Engineer: The target is an iron-sulfur protein from Rhodospirillum rubrum, possibly one domain of it: PPIKENVIIYANPDHCLSCHSCELACAVAHSGGHDMIEAIAANLPLHARNKVVSVDGTAMPMQCRQCEDAPCTFACPTGACRQADGQVQIVEQHCIGCKLCVMVCPFGAITVRSETVVEQGACTNRGVAKKCDLCVDWRASTGKTAPACVEACPTKAIRMVDLDAYRIALREARAREIAKSHRHMRVQF

The starting binder is this nanobody: EVQLLESGGGEVQPGGSLRLSCAASGFTLSDYSMSWYRQAPGKQREWVSTIYTDGRTYYAESVKGRFTISRDNAKNTLYLQMSSLRAEDTAVYYCAKETPFIGDDEDDVESWGQGTLVTVKP

This is the structural model for those sequences.
Amino acid sequence: PPIKENVIIYANPDHCLSCHSCELACAVAHSGGHDMIEAIAANLPLHARNKVVSVDGTAMPMQCRQCEDAPCTFACPTGACRQADGQVQIVEQHCIGCKLCVMVCPFGAITVRSETVVEQGACTNRGVAKKCDLCVDWRASTGKTAPACVEACPTKAIRMVDLDAYRIALREARAREIAKSHRHMRVQF
Amino acid sequence: EVQLLESGGGEVQPGGSLRLSCAASGFTLSDYSMSWYRQAPGKQREWVSTIYTDGRTYYAESVKGRFTISRDNAKNTLYLQMSSLRAEDTAVYYCAKETPFIGDDEDDVESWGQGTLVTVKP
Repeated sequence: PPIKENVIIYANPDHCLSCHSCELACAVAHSGGHDMIEAIAANLPLHARNKVVSVDGTAMPMQCRQCEDAPCTFACPTGACRQADGQVQIVEQHCIGCKLCVMVCPFGAITVRSETVVEQGACTNRGVAKKCDLCVDWRASTGKTAPACVEACPTKAIRMVDLDAYRIALREARAREIAKSHRHMRVQF
Repeated sequence: EVQLLESGGGEVQPGGSLRLSCAASGFTLSDYSMSWYRQAPGKQREWVSTIYTDGRTYYAESVKGRFTISRDNAKNTLYLQMSSLRAEDTAVYYCAKETPFIGDDEDDVESWGQGTLVTVKP
């Protein structure tokens, strides 16, 4: 299904095995190939847009959080990085490779990678910003409802979250807990 | 307690129509994403359709254009209008209350109904 507004990918570090399967799946999903074997056989580039980061004995998969007032969109001089369709998008044709988005991202979620660009019949190489795109194209081509990293995680540590629904569910759960405790108060009002 | 009670299943000829209902209790149906799943004999349960809290609807490719998901918030009831039914639509249909996690995996379902059988006779 299409991506709903206010969606992020979040990882529960308590369930992460530090296996890096999410990185490999992300790389394959963005390679142009159908699977890892095809991508390797065709010598397609394999570059993940997420990273499992180990800090103080905890593994945490990290990627773009699709910020609403995203510093990367404010910093982008060409408007290549923009807010659209409930996410932060990079229009690669407008990217000049200046790396300002890399400097301002609070999550370190953006890299700039050299690409061959064809303009007016000439080939040039320039940096193009890359980040998690919620696998929109990969999901459309494969029929999957969740991003490649979510599909590949063996413990389901990585989830795509509908934040509005999550907030409603959380409030309901806490209200039930409070209501149960109130019934046991020795002073009722 | 959360309860989901499906009804409206039965036998129908190919090309026919049925409307399935799912009466919800123990929660406000419009506060959650709701789905229909189905399980044909000998097969894994598969996602059919979802209606999100904002009213957007989505369908599996196999049913697109033939099935319509809807809800009646006053009756706290979810519906699946099925038309142009085919033999391959024969299955037990389940109403599902979704978790906040987006996916078509049944692990993303918080609560299930008991199911209603739809049989499309050859």

Where is the site?

Analyst: It spans the target's strand from Arg159 to Asp162, the following helix from Asp164 to Glu172, and loop residues Pro1 to Glu5, Thr145 and Lys156. Numbering is sequential along each chain and follows no antibody scheme. All structures and outcomes here are computed predictions, untested by experiment.

Engineer: Each candidate is compared with the best design so far, the template. What does the swap R56K in the binder's CDR2 do?

Analyst: The starting design has no reliable pose, so Arg56 has no contacts to describe. The candidate ranks slightly higher and becomes the template. Lys56 only grazes the target's Glu5. Their charges are complementary, but arginine is positive too, so this hardly explains the gain.

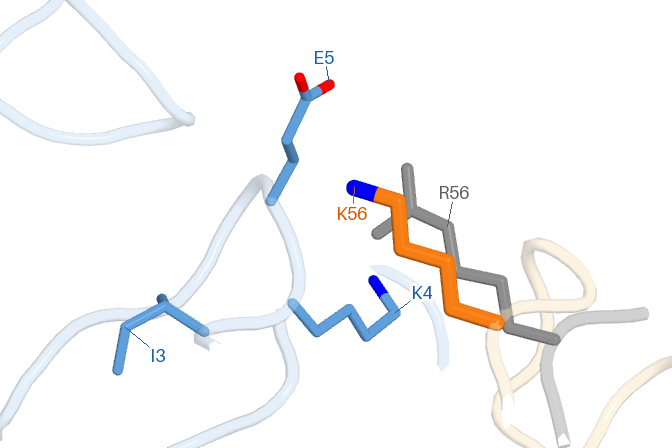
R56K near target Ile3, Lys4 and Glu5, with the old side chain gray, the new one orange and target residues blue. The close-ups each come from a single predicted structure, whose polar contacts are dashed; the text follows the consensus of the predictions, so the two can differ.

Engineer: What about D54S with K56R?

Analyst: The binder's Asp54 rests against target Lys4, and Lys56 brushes target Glu5. This pair is predicted to bind worse, with no dependable pose. Removing an acid beside a lysine may hurt, as may restoring the arginine.

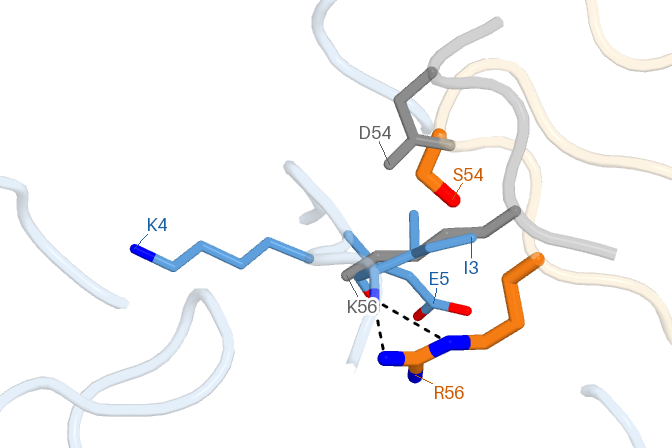
K56R and D54S beside target Ile3, Lys4 and Glu5.

Engineer: How do Y58D in CDR2 and I102F in CDR3 fare?

Analyst: Tyr58 lies against the target's Pro1 and Pro2. Ile102 touches target Val7, Met160 and Asp162, and forms a backbone-to-backbone hydrogen bond with Met160. The modelled interface deteriorates, and the binder's placement becomes uncertain. Aspartate may cover the prolines poorly, or phenylalanine may crowd the strand.

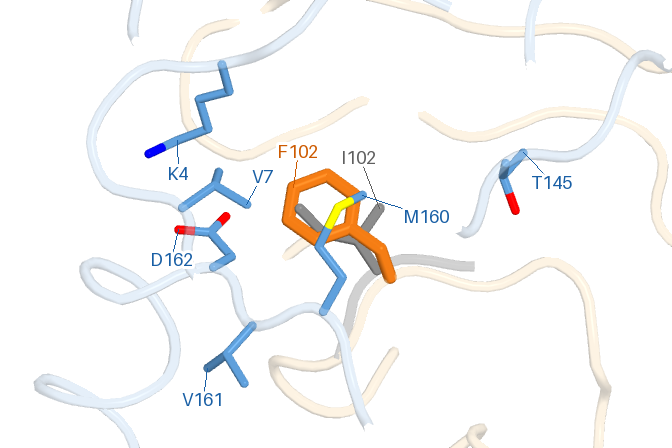
I102F among target Val7, Met160, Val161 and Asp162.

Engineer: Suppose CDR3 takes P100R and D107W.

Analyst: Pro100 pairs its backbone with target Asp162 and nestles against the helix at Ala165 and Tyr166, while Asp107 forms a salt bridge with target Lys156. The combination is computed to be unfavorable, and no clear pose emerges. A long arginine may not fit proline's niche, and tryptophan cannot make the salt bridge.

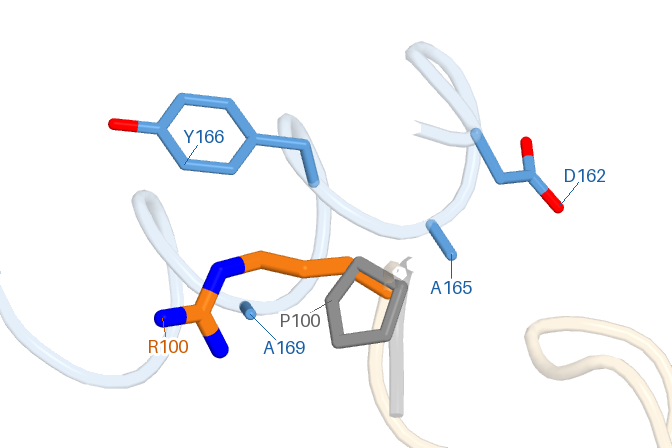
P100R with target Asp162, Ala165, Tyr166 and Ala169.

Engineer: And D107E with D108H?

Analyst: These binder aspartates form salt bridges with the target's Lys156 and Arg159, respectively. The candidate ranks lower and cannot be placed with confidence. Glutamate keeps the charge but changes the reach, and histidine gives up the negative charge, so either could disturb the pairing.

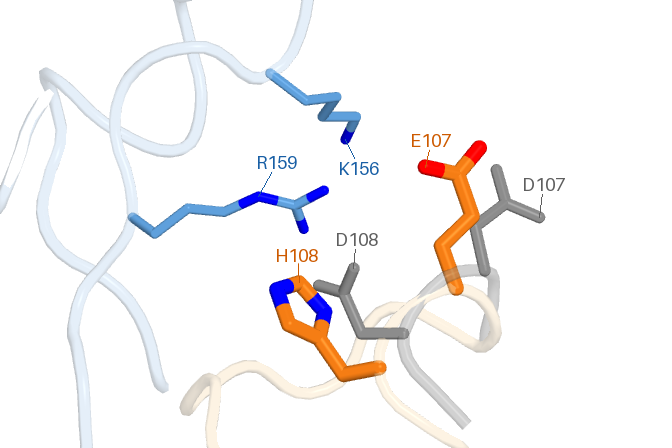
D107E and D108H with target Lys156 and Arg159.

Engineer: What comes of Y32K, F101K, I102K and D105E together?

Analyst: Tyr32 in CDR1 touches target Ile168 and Glu172, hydrogen bonding to the latter. Phe101 covers target Arg159 and Val161, Ile102 sits along the same strand, and Asp105 pairs with target Lys156. The modelled interaction gets weaker, leaving no trustworthy pose. Two lysines replacing hydrophobic residues near an arginine are a plausible cause, though no swap is isolated.

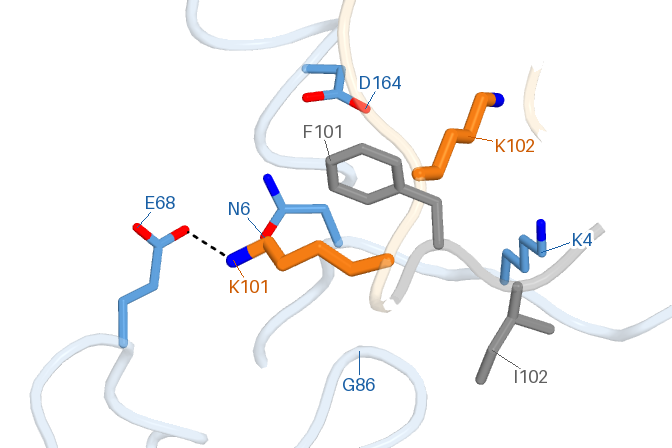
I102K and F101K, with the old binder laid onto the new pose, near target Lys4, Asn6, Glu68, Gly86 and Asp164.

Engineer: What does I102V do alone?

Analyst: Ile102 contacts the target's Val7, Met160 and Asp162. With valine, the design is predicted to bind worse and its pose is unresolved. Valine keeps the branched shape but is one carbon smaller, which suggests that this particular template relies on isoleucine's extra reach.

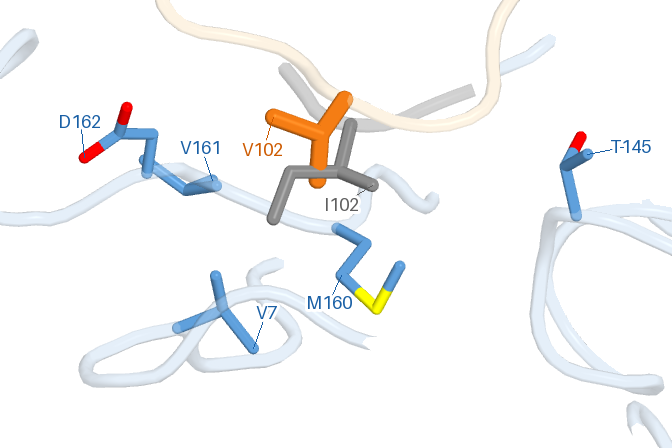
I102V with target Val7, Thr145, Met160 and Asp162.

Engineer: Consider D54G, K56R, T99S and G103L.

Analyst: Asp54 meets target Lys4, while Lys56 and Gly103 just skim target Glu5 and Thr145. Thr99 has no consistent partner. This set ranks lower, without a settled pose. Glycine allows unusual backbone angles, so adding one to CDR2 and removing one from CDR3 might reshape both loops.

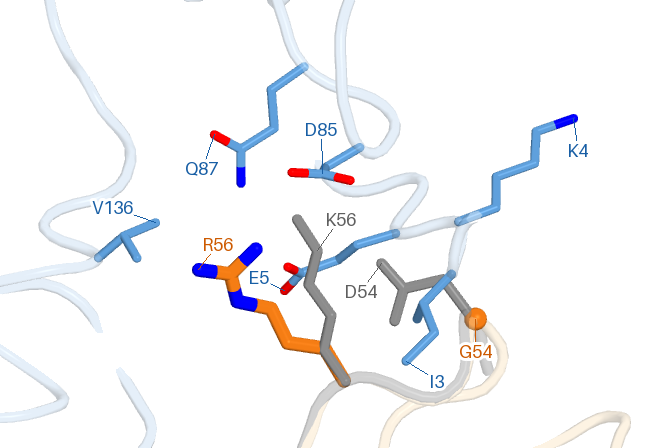
K56R and D54G, with the old binder laid onto the new pose, near target Lys4, Glu5, Asp85 and Gln87.

Engineer: How about D31W, P100N, I102H and D105S?

Analyst: Asp31 touches target Ile168 and sits near the similarly charged Glu172. Pro100 and Ile102 make backbone bonds to the target strand, and Asp105 bridges to target Lys156. Together the swaps are computed to be unfavorable, and the new contacts are uncertain. Polar replacements at 100 and 102 may loosen the packing around those backbone bonds.

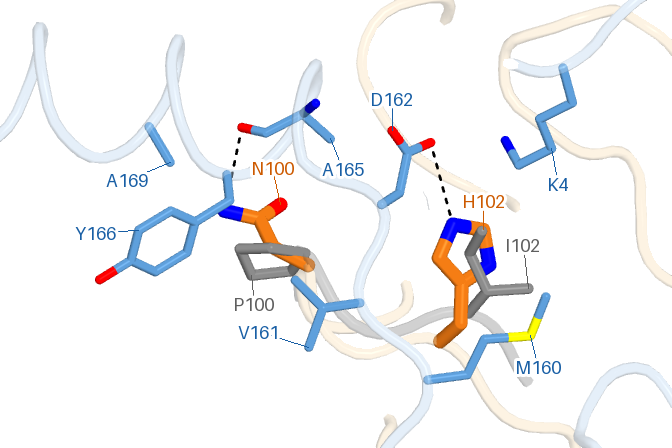
P100N and I102H with target Met160, Asp162, Ala165 and Tyr166.

Engineer: What happens with F101V by itself?

Analyst: Phe101 lies over the target's Arg159 and Val161. The candidate ranks about the same, so the template still carries only R56K. Val101 keeps just the Arg159 contact. Elsewhere, binder Tyr52 shifts from target Lys4 to Ile3, Lys56 hydrogen bonds to the backbone of target Pro2 and Ile3, and Tyr58 leaves Pro2. The aromatic ring at 101 appears dispensable.

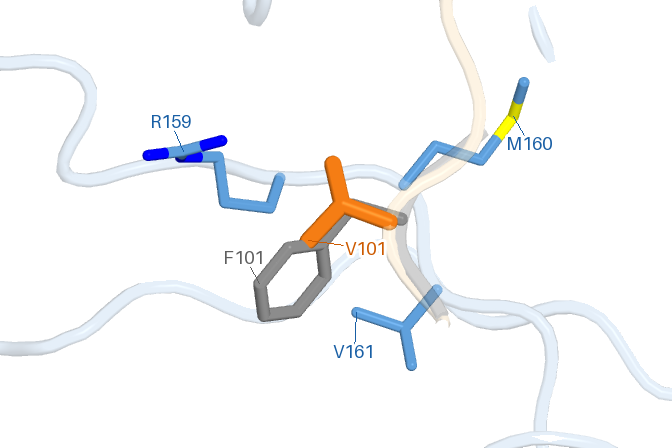
F101V beside target Arg159, Met160 and Val161.

Engineer: And the combination of D54G, Y58E, I102F and G103L?

Analyst: Asp54 and Tyr58 contact the target's N-terminal residues, Ile102 lies on its strand, and Gly103 lightly meets its Thr145. The modelled interface deteriorates, with no convincing pose. Added bulk at 102 and 103 could obstruct strand pairing, but the CDR2 swaps may contribute too.

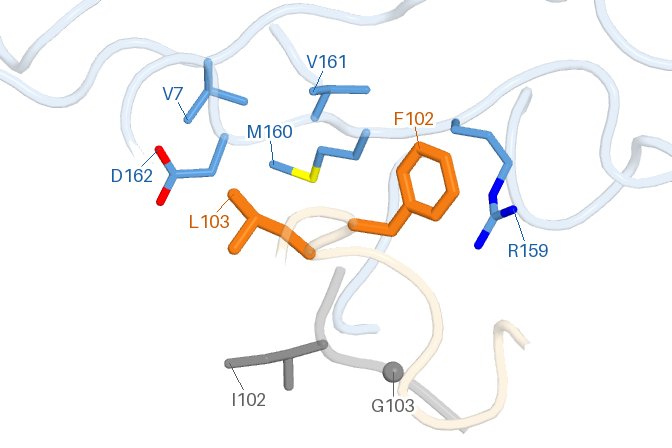
I102F and G103L, with the old binder laid onto the new pose, near target Val7 and Arg159 to Asp162.

Engineer: What do S33N, F101V, I102V and D104Y give?

Analyst: Ser33 hydrogen bonds to target Asp162, and Phe101 and Ile102 line the target strand. Asp104 touches target Thr145 and makes a backbone hydrogen bond with it, but lies near the target's acidic Glu151. This candidate is predicted to bind better, and all four swaps enter the template.

Asn33 keeps the Asp162 bond and Val101 touches Arg159. Val102 loses target Val7 but retains Met160 and Asp162, including the backbone bond. Tyr104 rests on Thr145, whose hydrogen bond passes to binder Gly103. The binder's Asp31 is no longer close to target Glu172, although Asp105 loses its salt bridge. Relief of charge repulsion may explain the gain, but no single swap can take the credit. Since I102V alone ranks lower, its surroundings seem to matter.

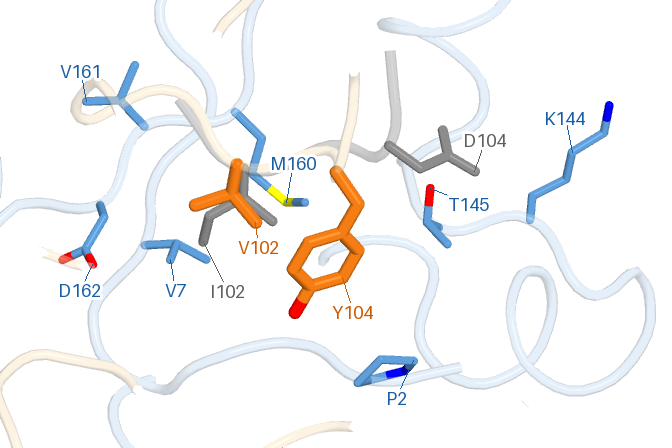
I102V and D104Y with target Val7, Thr145, Met160 and Asp162.

Engineer: How do Y52Q and Y58M affect this template?

Analyst: The two CDR2 tyrosines lean on target Lys4 and Pro2, respectively. The modelled interaction gets weaker. Gln52 still touches Lys4, but Met58 finds no stable partner, and the salt bridge that this template makes from Lys56 to target Glu5 disappears. New contacts, including a hydrogen bond from binder Thr53 to Lys4, apparently do not compensate. The flat rings may help hold the target's N-terminus in place.

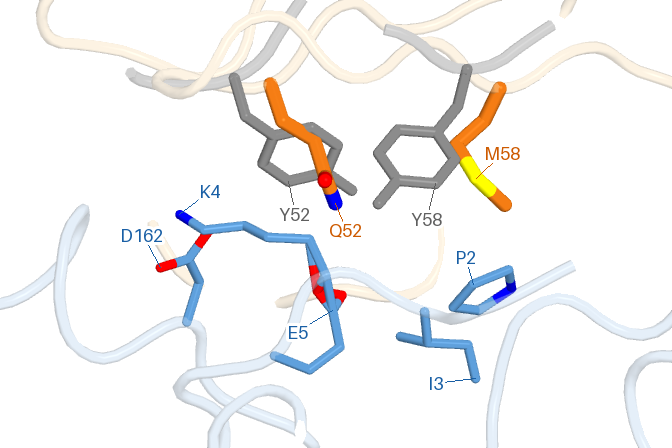
Y52Q and Y58M with target Pro2, Ile3, Lys4 and Glu5.

Engineer: What about Y52D with D54E?

Analyst: Tyr52 lies against target Lys4, which Asp54 now scarcely reaches. The pair ranks lower. Asp52 gains a salt bridge with Lys4, but Glu54 sits near target Asp164, and binder Asp31 again approaches target Glu172. The bridge probably fails to repay the lost ring and the extra acid near an acidic surface.

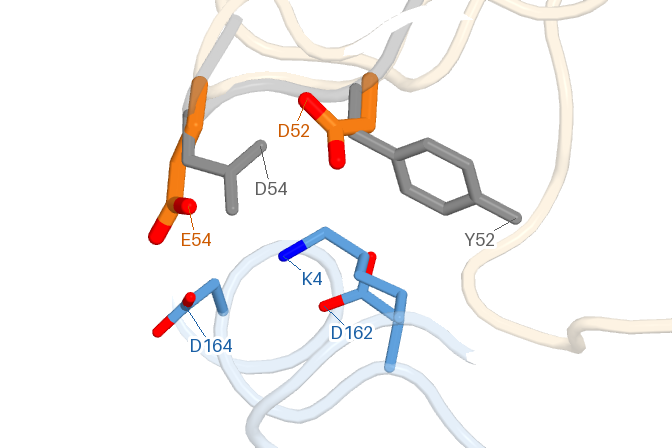
Y52D and D54E with target Lys4, Asp162 and Asp164.

Engineer: Where does a candidate with D31F, Y32N, Y52W and P100V land?

Analyst: Asp31 and Tyr32 share target Ile168, and Tyr32 bonds to target Glu172. Tyr52 meets target Lys4, and Pro100 contacts target Asp162, Ala165 and Tyr166. Predicted binding is essentially unchanged, and the template stays. Phe31, Trp52 and Val100 preserve their predecessors' contacts, while Asn32 has no lasting partner. Binder Asp105 regains its bridge as Gly103 loses its hydrogen bond, so gains and losses may cancel.

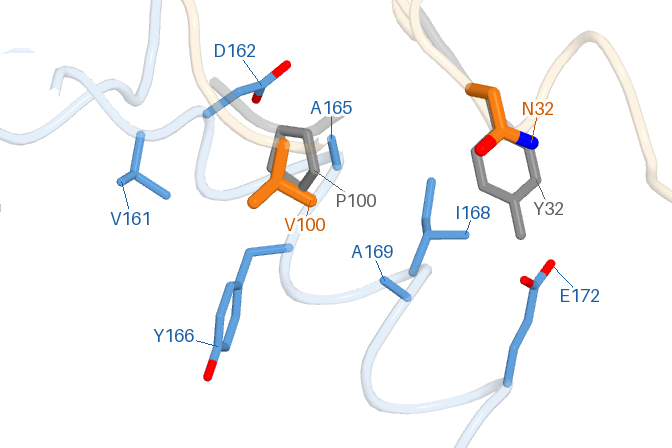
P100V and Y32N with target Asp162, Ala165, Tyr166, Ile168 and Glu172.

Engineer: What follows from T53F, V101W, V102S and G103Q?

Analyst: Thr53 makes only glancing contact with target Lys4, Asp164 and Ile168. Val101 and Val102 line the target strand at Arg159, Met160 and Asp162, and the backbone of Gly103 bonds to target Thr145. This set is computed to be unfavorable, and its pose is in doubt. Three larger side chains may crowd the interface, while serine offers less hydrophobic surface to Met160.

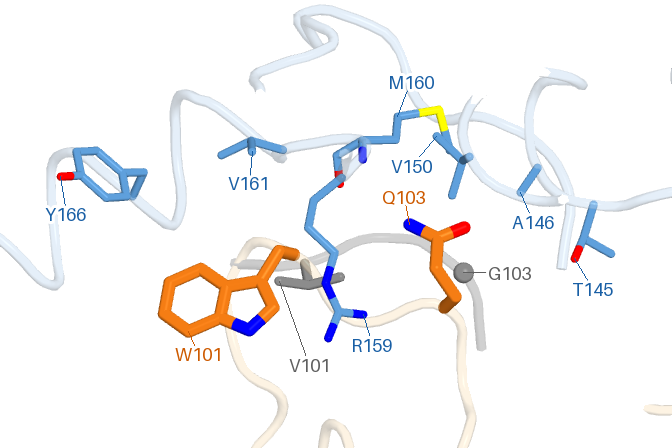
V101W and G103Q with target Thr145, Arg159, Met160 and Val161.

Engineer: And D31N with Y32K?

Analyst: Both old residues touch target Ile168, with Tyr32 also hydrogen bonding to target Glu172. The modelled interface improves greatly, and this becomes the template. Asn31 keeps Ile168 and adds a hydrogen bond to Glu172, while Lys32 forms a salt bridge with that glutamate. Trading an acid for an amide and adding a positive charge likely suits this end of the helix, even though binder Asp54 now lies near target Asp164. The two swaps' shares cannot be separated, and the earlier candidate with Y32K may have suffered from its CDR3 swaps.

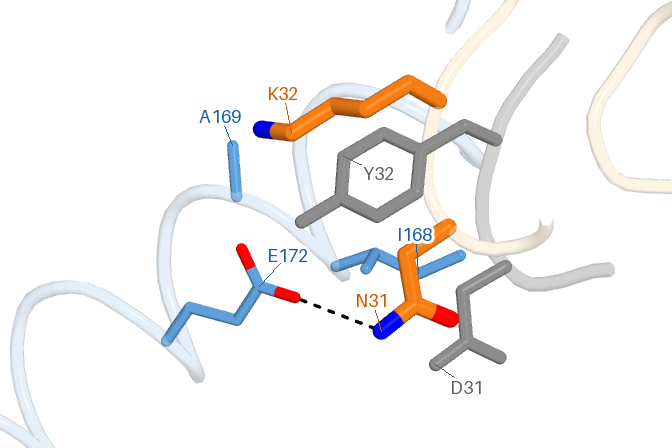
Y32K and D31N with target Ile168, Ala169 and Glu172.

Engineer: How does Y52Q do alongside Y58E?

Analyst: Tyr52 and Tyr58 still rest on target Lys4 and Pro2. The candidate ranks lower. Gln52 touches and hydrogen bonds to Lys4, and Glu58 stays against Pro2, but binder Trp47 and Tyr104 both lose target Pro1. Again, the rings may support the packing around the target's N-terminus better than flexible side chains do.

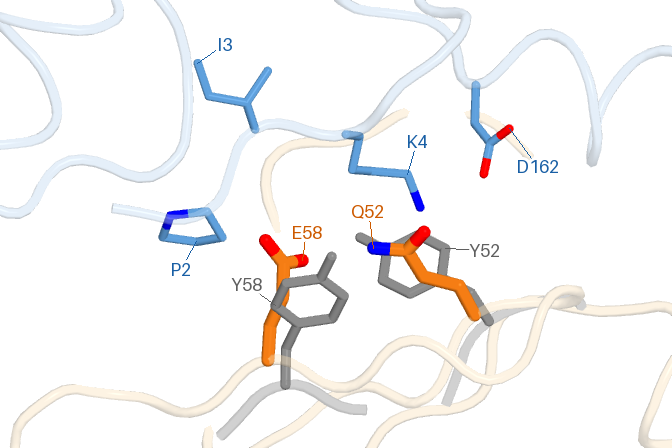
Y58E and Y52Q with target Pro2, Ile3, Lys4 and Asp162.

Engineer: Which design ranks highest overall?

Analyst: The one carrying D31N, Y32K, S33N, R56K, F101V, I102V and D104Y. It ranks far higher than the start, and its predicted interface is moderately confident. Its sequence is: EVQLLESGGGEVQPGGSLRLSCAASGFTLSNKNMSWYRQAPGKQREWVSTIYTDGKTYYAESVKGRFTISRDNAKNTLYLQMSSLRAEDTAVYYCAKETPVVGYDEDDVESWGQGTLVTVKP

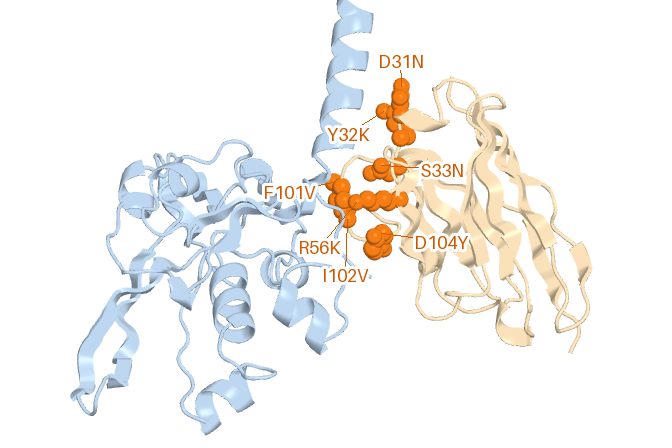
The whole final complex, with the target pale blue, the binder pale orange and side chains that differ from the start as orange spheres.

Engineer: What does this target want from a binder?

Analyst: The predictions favor a CDR3 that pairs with the target strand through backbone bonds from positions 100 and 102 to Asp162 and Met160. Compact hydrophobic side chains seem to suit both: proline or perhaps valine at 100, and isoleucine or valine at 102, depending on the surrounding swaps. Position 101 accepts phenylalanine or valine. The best design follows these with Gly103, Tyr104 against target Pro1 and Thr145, and aspartates at 105, 107 and 108 facing target Lys156 and Arg159.

In CDR1, they favor a neutral hydrogen bond donor at 31 together with a positive charge at 32 for target Glu172, plus a small polar residue at 33 for target Asp162. In CDR2, they favor aromatic rings at 52 and 58 over target Lys4 and Pro2, and lysine at 56 near target Glu5.

They lean against bulky or polar residues at 102, replacing Gly103, altering the aspartates at 107 and 108, and adding acids near the target's acidic residues. Those cautions are inferences, because they rest on candidates carrying several swaps at once.